Biochemist: A phenylalanine sits on a loop of this target, with valines and a histidine for neighbours. What does a binder need to fit around it? The protein is 2-amino-4-hydroxy-6-hydroxymethyldihydropteridine diphosphokinase, and we start from a 65-residue minibinder.

Target: MMSDCAYIGIGSNLGDRIERCQTAIRAISEIAGVAVRRASSLYETAPVPPATGGWFVNGVVLVQAELTPGALLLELQRIERSMGRAAERAQGVDRSIDLDLLLMGSQVVEQPNLILPHPRLHQRRFVLTPLCELDPALRHPVFGVTMQQLLDRVDDSSRVRLLAPAAWCAWSGEDA

Starting binder: MEDIEVAPYGPNLVGIISDERYFIVPREVLLRLFSEEELERRLRRKPIRGYRPVKVDGEWTLERA

A model of the two together, with the target as the first chain:
Amino acid sequence: MMSDCAYIGIGSNLGDRIERCQTAIRAISEIAGVAVRRASSLYETAPVPPATGGWFVNGVVLVQAELTPGALLLELQRIERSMGRAAERAQGVDRSIDLDLLLMGSQVVEQPNLILPHPRLHQRRFVLTPLCELDPALRHPVFGVTMQQLLDRVDDSSRVRLLAPAAWCAWSGEDA
Amino acid sequence: MEDIEVAPYGPNLVGIISDERYFIVPREVLLRLFSEEELERRLRRKPIRGYRPVKVDGEWTLERA
């Protein structure tokens, strides 16, 4: 069975945002048929006006997956639901985690519940920044240009800045 | 003036490249402007001249340049 590299967006809002990302990548690493290869740094993204909330935290995880894109998406959704229910049981309001399947090899898929590459990744600086950290030469399979070219050209004025030390998890950092 | 490139995405979505901008739109946007036969020929990466992307009521579409 052939396996593909997949890029998974991780996002967390207010609260213990780094801890939520750490919990999520650990859960991803436990999916049968999935091996985490690398994780980007975590970045903060300013809220876009008129929103005034706190900054969002985002990163990207590179995995090797022996799953179909649909099967991987289902596993990511199960992790999201599990972390949402755990947050409800903890005292106080905790933040949900967002897991987005961004790319999987050069696959192009359009199904009612699965669009790959993610249809808005090329418009989001908070996605492109960590993607470029992992592989600036990676090509978008529909547009044929690199992630660096998309980042250089993106019409997204959102402020994106480095948040966490490079080693926020076992798979992040220059030696990962 | 402005040229666009059209890239297949799926049965209902099409990618558009215009002046280093990148959009994904419903295939219907193109079918308002081109016959189905003409669109199929253009999905073989030939430039389409004289159109630019515009946003109308929150949705991307094409207009003659």

Structural biologist: Every structure and binding outcome here is predicted, and none is measured. That phenylalanine is F143; all residues numbered above 100 are the target's. Binder I17, Y22 and I24 surround it, while Y9 lies on a neighbouring hydrophobic patch. On the flanks, binder residues 11 to 13 meet E110, and E20 pairs with R153.

Biochemist: Say we engineer Y9→F and E20→K into the binder. Gain, loss, or no real change in binding?

Structural biologist: A predicted gain. On the first strand, F9 keeps the hydrophobic contacts and adds E110, but lacks the hydroxyl that bonds to the P117 backbone. In a loop, K20 replaces a salt bridge to R153 with a like charge. Both look costly, so the contacts don't explain the gain. This design becomes the incumbent, the one we build on and compare against.

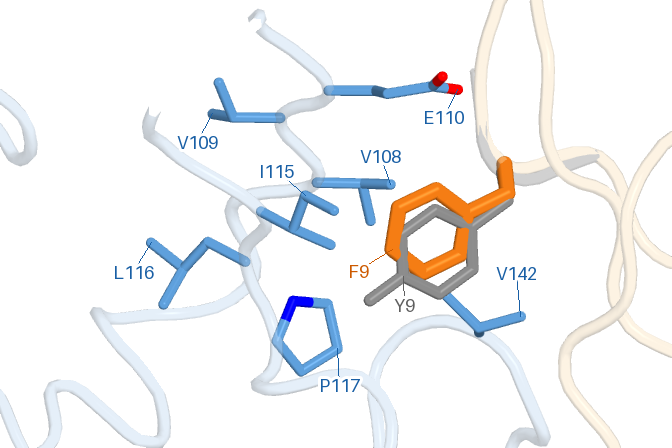
Y9→F near target I115, P117 and V142, with the old side chain gray, the new one orange and target residues blue. The close-ups each come from a single predicted structure, whose polar contacts are dashed; the text follows the consensus of the predictions, so the two can differ.

Biochemist: Are F9→Y, Y22→G and F23→Y expected to enhance or reduce affinity?

Structural biologist: Expected to enhance it, and all three carry forward. Y9 regains its bond to P117 and reaches H140 and F143. On the third strand, G22 gives up the ring's broad contacts but keeps the backbone hydrogen bond to H122, while residue 23 stays marginal. Binder D19 and R21 now engage R153, perhaps because removing the ring makes room, though no mutation is isolated.

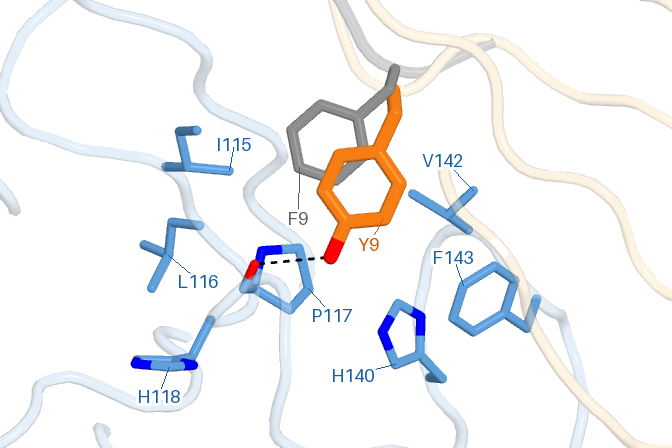
F9→Y among target I115, P117, H140 and F143.

Biochemist: Would Y9→F, G10→I and G15→A count as affinity-maturing?

Structural biologist: No, predicted affinity erodes sharply. No reliable binding mode emerges, so there are no new contacts to read. F9 has been tolerated before, which casts suspicion on the two strand glycines. G10 grazes E110, G15 grazes V142 and F143, and either may lack room for a side chain.

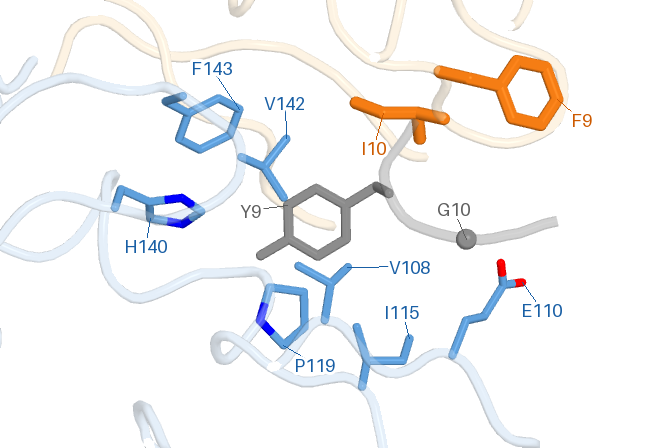
Y9→F and G10→I overlaid on the incumbent's pose, near target E110, I115 and V142.

Biochemist: Suppose we introduce G10→K and L13→K. Gain, loss, or little change?

Structural biologist: A large predicted loss, with no dependable placement. In the incumbent, second-strand L13 rests against E110 and bonds to it through the backbone. Lysines might seem suited to a glutamate, but I suspect local shape matters more here than opposite charge.

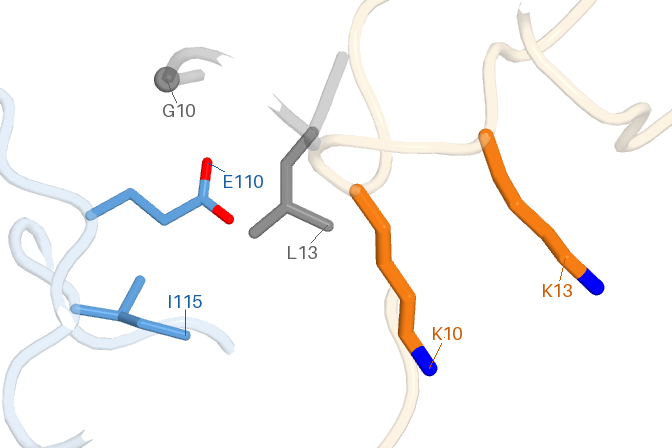
L13→K and G10→K overlaid on the incumbent's pose, beside target E110 and I115.

Biochemist: Should Y9→V, D19→Q and R45→T raise or lower affinity?

Structural biologist: They are expected to lower it greatly, and the complex becomes uncertain. Valine lacks Y9's reach and hydroxyl, glutamine cannot keep D19's salt bridge to R153, and threonine is probably too short for the bond that R45 makes from the second helix to the V142 backbone. Any of these could contribute.

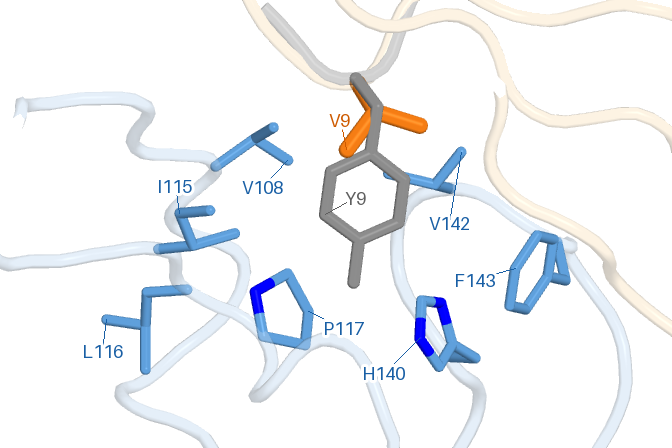
Y9→V overlaid on the incumbent's pose, facing target I115, P117 and V142.

Biochemist: Do A7→D and P11→N mature affinity?

Structural biologist: No, modelled affinity falls steeply, without a trustworthy pose. First-strand A7 brushes V142, so aspartate would put a charge by a greasy surface. P11 leans on E110, and its rigid ring may also shape that loop.

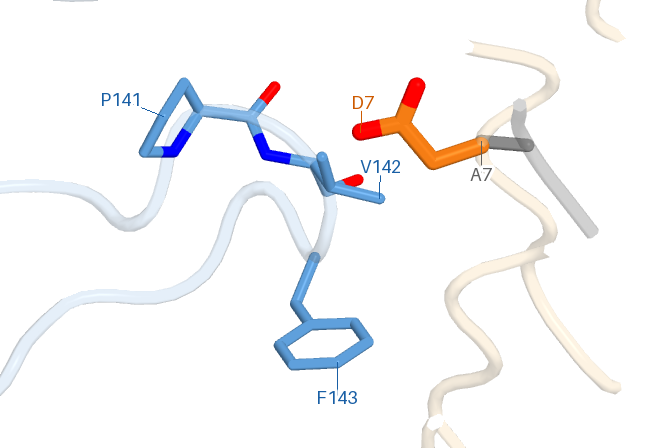
A7→D overlaid on the incumbent's pose, near target P141, V142 and F143.

Biochemist: Say we make L13→A, I17→L and W60→H. Does binding gain, lose or hold?

Structural biologist: It loses heavily in the prediction, and the binder has no settled position. Alanine trims the side chain lying against E110, leucine rearranges the branching beside F143, and histidine shrinks a fifth-strand residue that only skims Q123. Their effects can't be separated here.

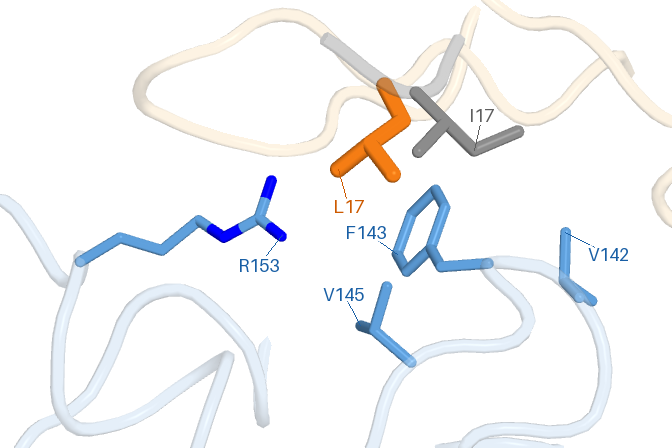
I17→L near target V142, F143 and V145.

Biochemist: Are A7→P, G10→I and K20→Y likely to be enhancing or reducing?

Structural biologist: Expected to be strongly reducing, with no credible docking. Proline removes a backbone hydrogen-bond donor from the first strand, isoleucine adds bulk near E110, and tyrosine replaces a flexible lysine lying along Q149 and R153. A distorted strand is one plausible cause.

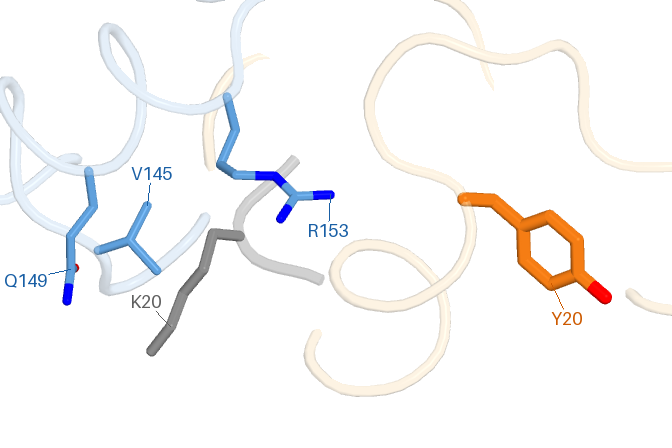
K20→Y overlaid on the incumbent's pose, beside target V145, Q149 and R153.

Biochemist: Would R21→I with Y23→M be a maturing change?

Structural biologist: No, it badly erodes computed affinity and leaves the pose unresolved. Third-strand R21 hydrogen-bonds to the R153 backbone despite their like charges, whereas Y23 hardly reaches H122 and F143. Losing the arginine's polar contact is my guess, though Y23 could matter to the fold.

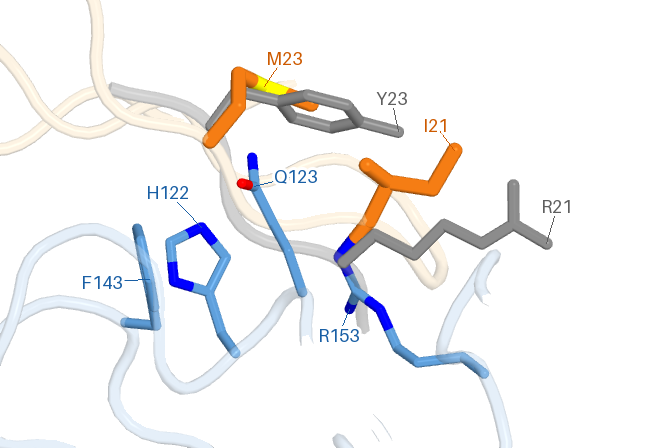
R21→I and Y23→M with target H122, F143 and R153.

Biochemist: And L13→Q with R21→L: gain, loss, or neither?

Structural biologist: A large predicted loss, again without a convincing complex. This is another hydrophobic replacement for R21 whose side chain cannot hydrogen-bond. But glutamine also changes the surface offered to E110, so the blame remains unassigned.

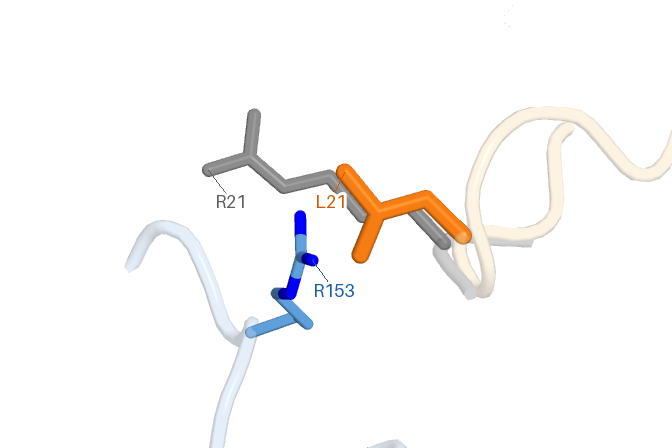
R21→L beside target R153.

Biochemist: Which way should I16→V, I17→L and E59→V move affinity?

Structural biologist: They are expected to enhance it, giving a new incumbent. On the second strand, L17 keeps F143 and adds V145, suggesting that leucine's shape suits this nonpolar patch. Residue 16 still only brushes F143, and fifth-strand residue 59 has no lasting target contact in either form. Meanwhile Y9 slips off F143, and K20 off Q149. Leucine can't take sole credit, but its earlier appearance in a losing design evidently doesn't rule it out.

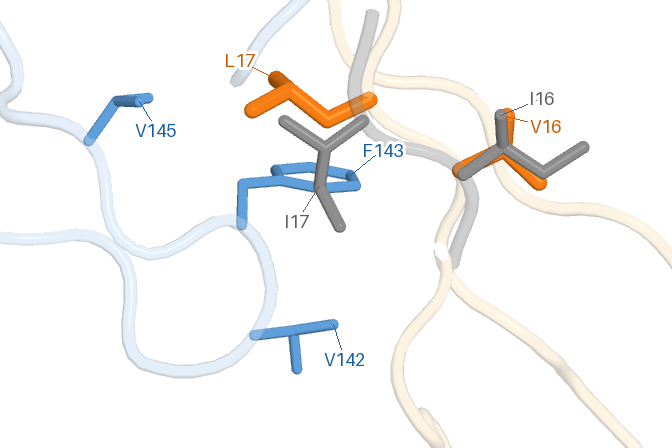
I17→L and I16→V by target V142, F143 and V145.

Biochemist: Would L13→Y, D19→E and R21→H mature the binder's affinity?

Structural biologist: No, predicted affinity drops a long way, and the placement is unreliable. The incumbent's D19 holds R153 by a salt bridge and a backbone bond, while R21 contacts R153 and D155. Glutamate keeps the charge but changes the reach, histidine is shorter than arginine, and tyrosine may crowd E110.

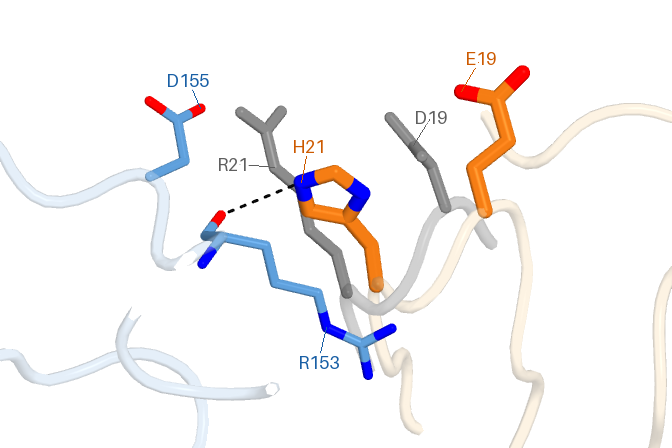
R21→H and D19→E near target R153 and D155.

Biochemist: Say we put in P11→N, G15→M and W60→N. Gain, loss, or no change?

Structural biologist: A severe computed loss, with no clear binding mode. The proline against E110 goes again, methionine may not fit where G15 approaches V142 and F143, and the tryptophan near Q123 may support the binder's own fold. Each position has changed in an earlier loss, never alone.

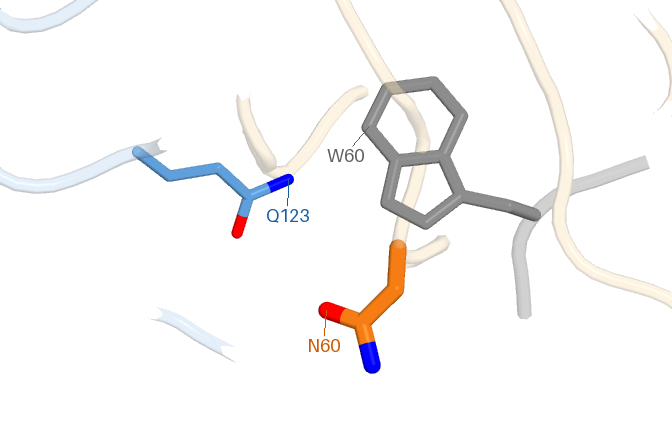
W60→N overlaid on the incumbent's pose, near target Q123.

Biochemist: Are P26→R, R42→S and P47→R expected to enhance or reduce affinity?

Structural biologist: Expected to enhance it greatly, and all three join the incumbent. They sit in the third strand, the second helix and a loop, respectively, and none touches the target consistently before or after. Y9 recovers its contact with F143. An indirect effect through fold or charge is possible, but the contacts don't explain so large a gain.

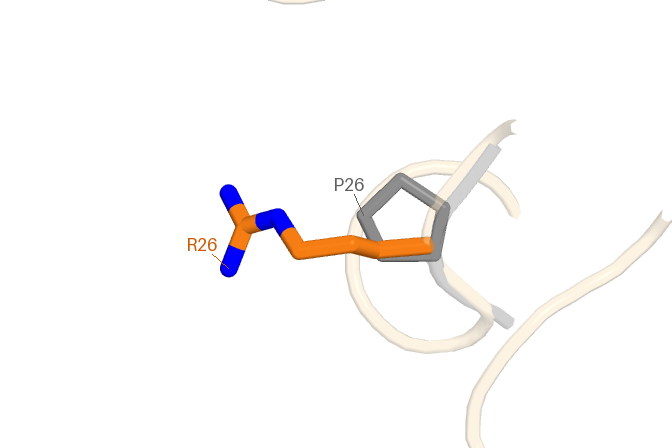
P26→R, with no target residue close enough to draw.

Biochemist: Would Y9→W and G22→Y be considered affinity-maturing?

Structural biologist: No, they markedly erode predicted affinity. W9 spreads farther, reaching V108, L116 and P119, but trades tyrosine's hydrogen bonds to P117 and H140 for one to the L116 backbone. Y22 regains broad contacts, including F143 and R153, yet the backbone bond to H122 goes. L13 loses its bond to E110, and L17 leaves F143 and V145. I infer that the added bulk displaces the binder's other anchors.

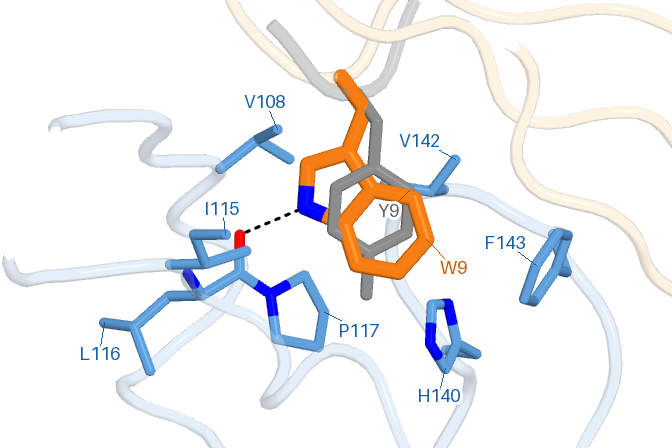
Y9→W among target V108, L116, P117 and H140.

Biochemist: Suppose we engineer Y9→F, P11→E and N12→L. Gain, loss, or much the same?

Structural biologist: A large modelled loss. F9 stays on the hydrophobic patch but loses both hydrogen bonds and its contacts with H140 and F143. In the loop, L12 keeps the backbone bond to E110 but cannot make asparagine's side-chain bond. E11 gains a backbone bond to E110 as L13 loses one. Since F9 appears in an earlier gain, the loop mutations may matter considerably.

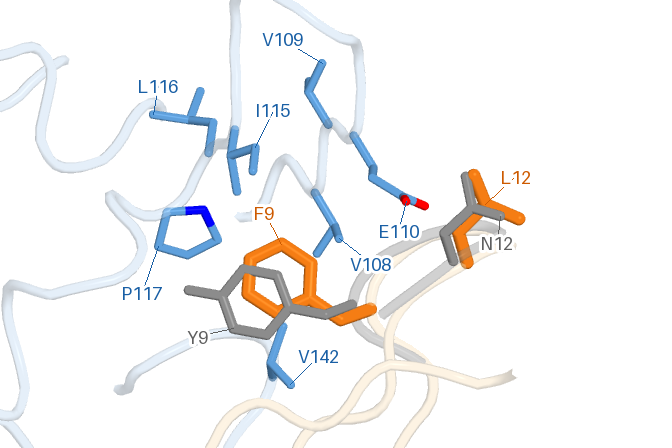
Y9→F and N12→L with target E110, I115 and P117.

Biochemist: Should P8→A, Y9→E and P11→A strengthen or weaken binding?

Structural biologist: They are expected to weaken it drastically, and no pose is dependable. Glutamate puts a charge where tyrosine covers I115, P117 and V142, probably a poor exchange. Removing the prolines, P8 at the fringe of V108 and V142 and P11 against E110, may also loosen the backbone.

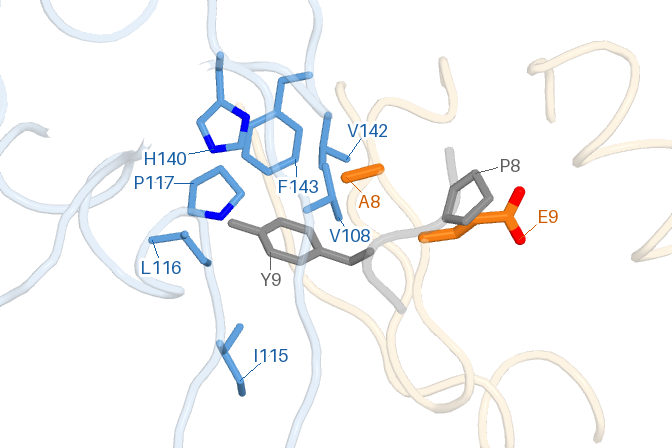
Y9→E and P8→A overlaid on the incumbent's pose, near target V108, P117 and V142.

Biochemist: Would P8→W, Y9→Q and L17→W mature affinity?

Structural biologist: No, computed affinity is far lower, and the arrangement is uncertain. Glutamine can hydrogen-bond but lacks Y9's aromatic face. Tryptophan may be too large for L17's place against F143 and V145, and another at position 8 adds bulk at the rim.

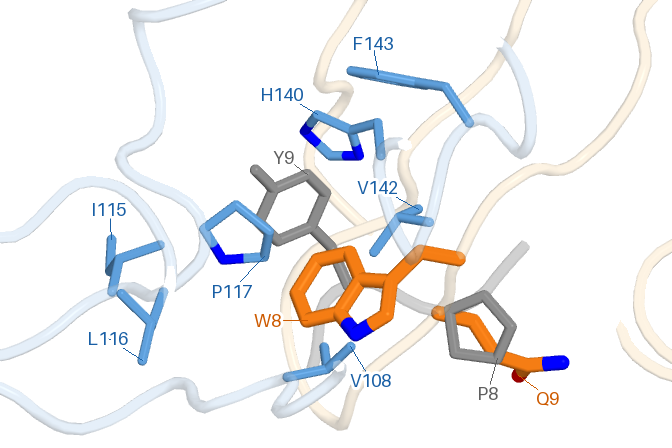
Y9→Q and P8→W overlaid on the incumbent's pose, by target I115, P117 and V142.

Biochemist: Which design comes out best overall?

Structural biologist: The one combining I16→V, I17→L, E20→K, Y22→G, F23→Y, P26→R, R42→S, P47→R and E59→V, with Y9 restored. It is predicted to bind far better than the start, and its modelled interface is confident.

Final binder: MEDIEVAPYGPNLVGVLSDKRGYIVRREVLLRLFSEEELERSLRRKRIRGYRPVKVDGVWTLERA

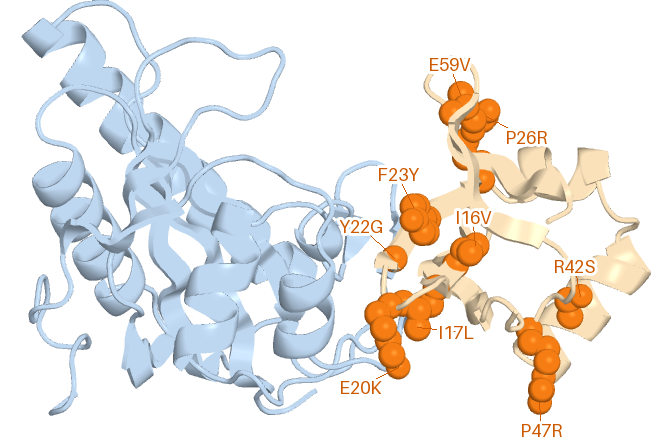
The final complex, with the target pale blue, the binder pale orange and side chains that differ from the start as orange spheres.

Biochemist: So what does this target want from a binder?

Structural biologist: The predictions favor a hydrophobic centre with polar anchors on either side. In the centre, they favor tyrosine at 9, covering I115, P117, V142 and F143 and bonding to H140 and the P117 backbone. Medium aliphatic residues suit 17, against F143 and V145, and 24, against P119 and H122. Glycine suffices at 22, where the backbone bonds to H122. On one flank P11, N12 and L13 hold E110; on the other, D19 and R21 hold R153, with K20 alongside.

They disfavor designs with a nonaromatic residue at 9, side chains at 10 or 15, replacements at 11 to 13, 19 or 21, or extra bulk at 9 and 22 together. These lessons come from combined mutations, so each is provisional. Positions away from the interface deserve exploring, but avoid adding contact area at the expense of the existing anchors.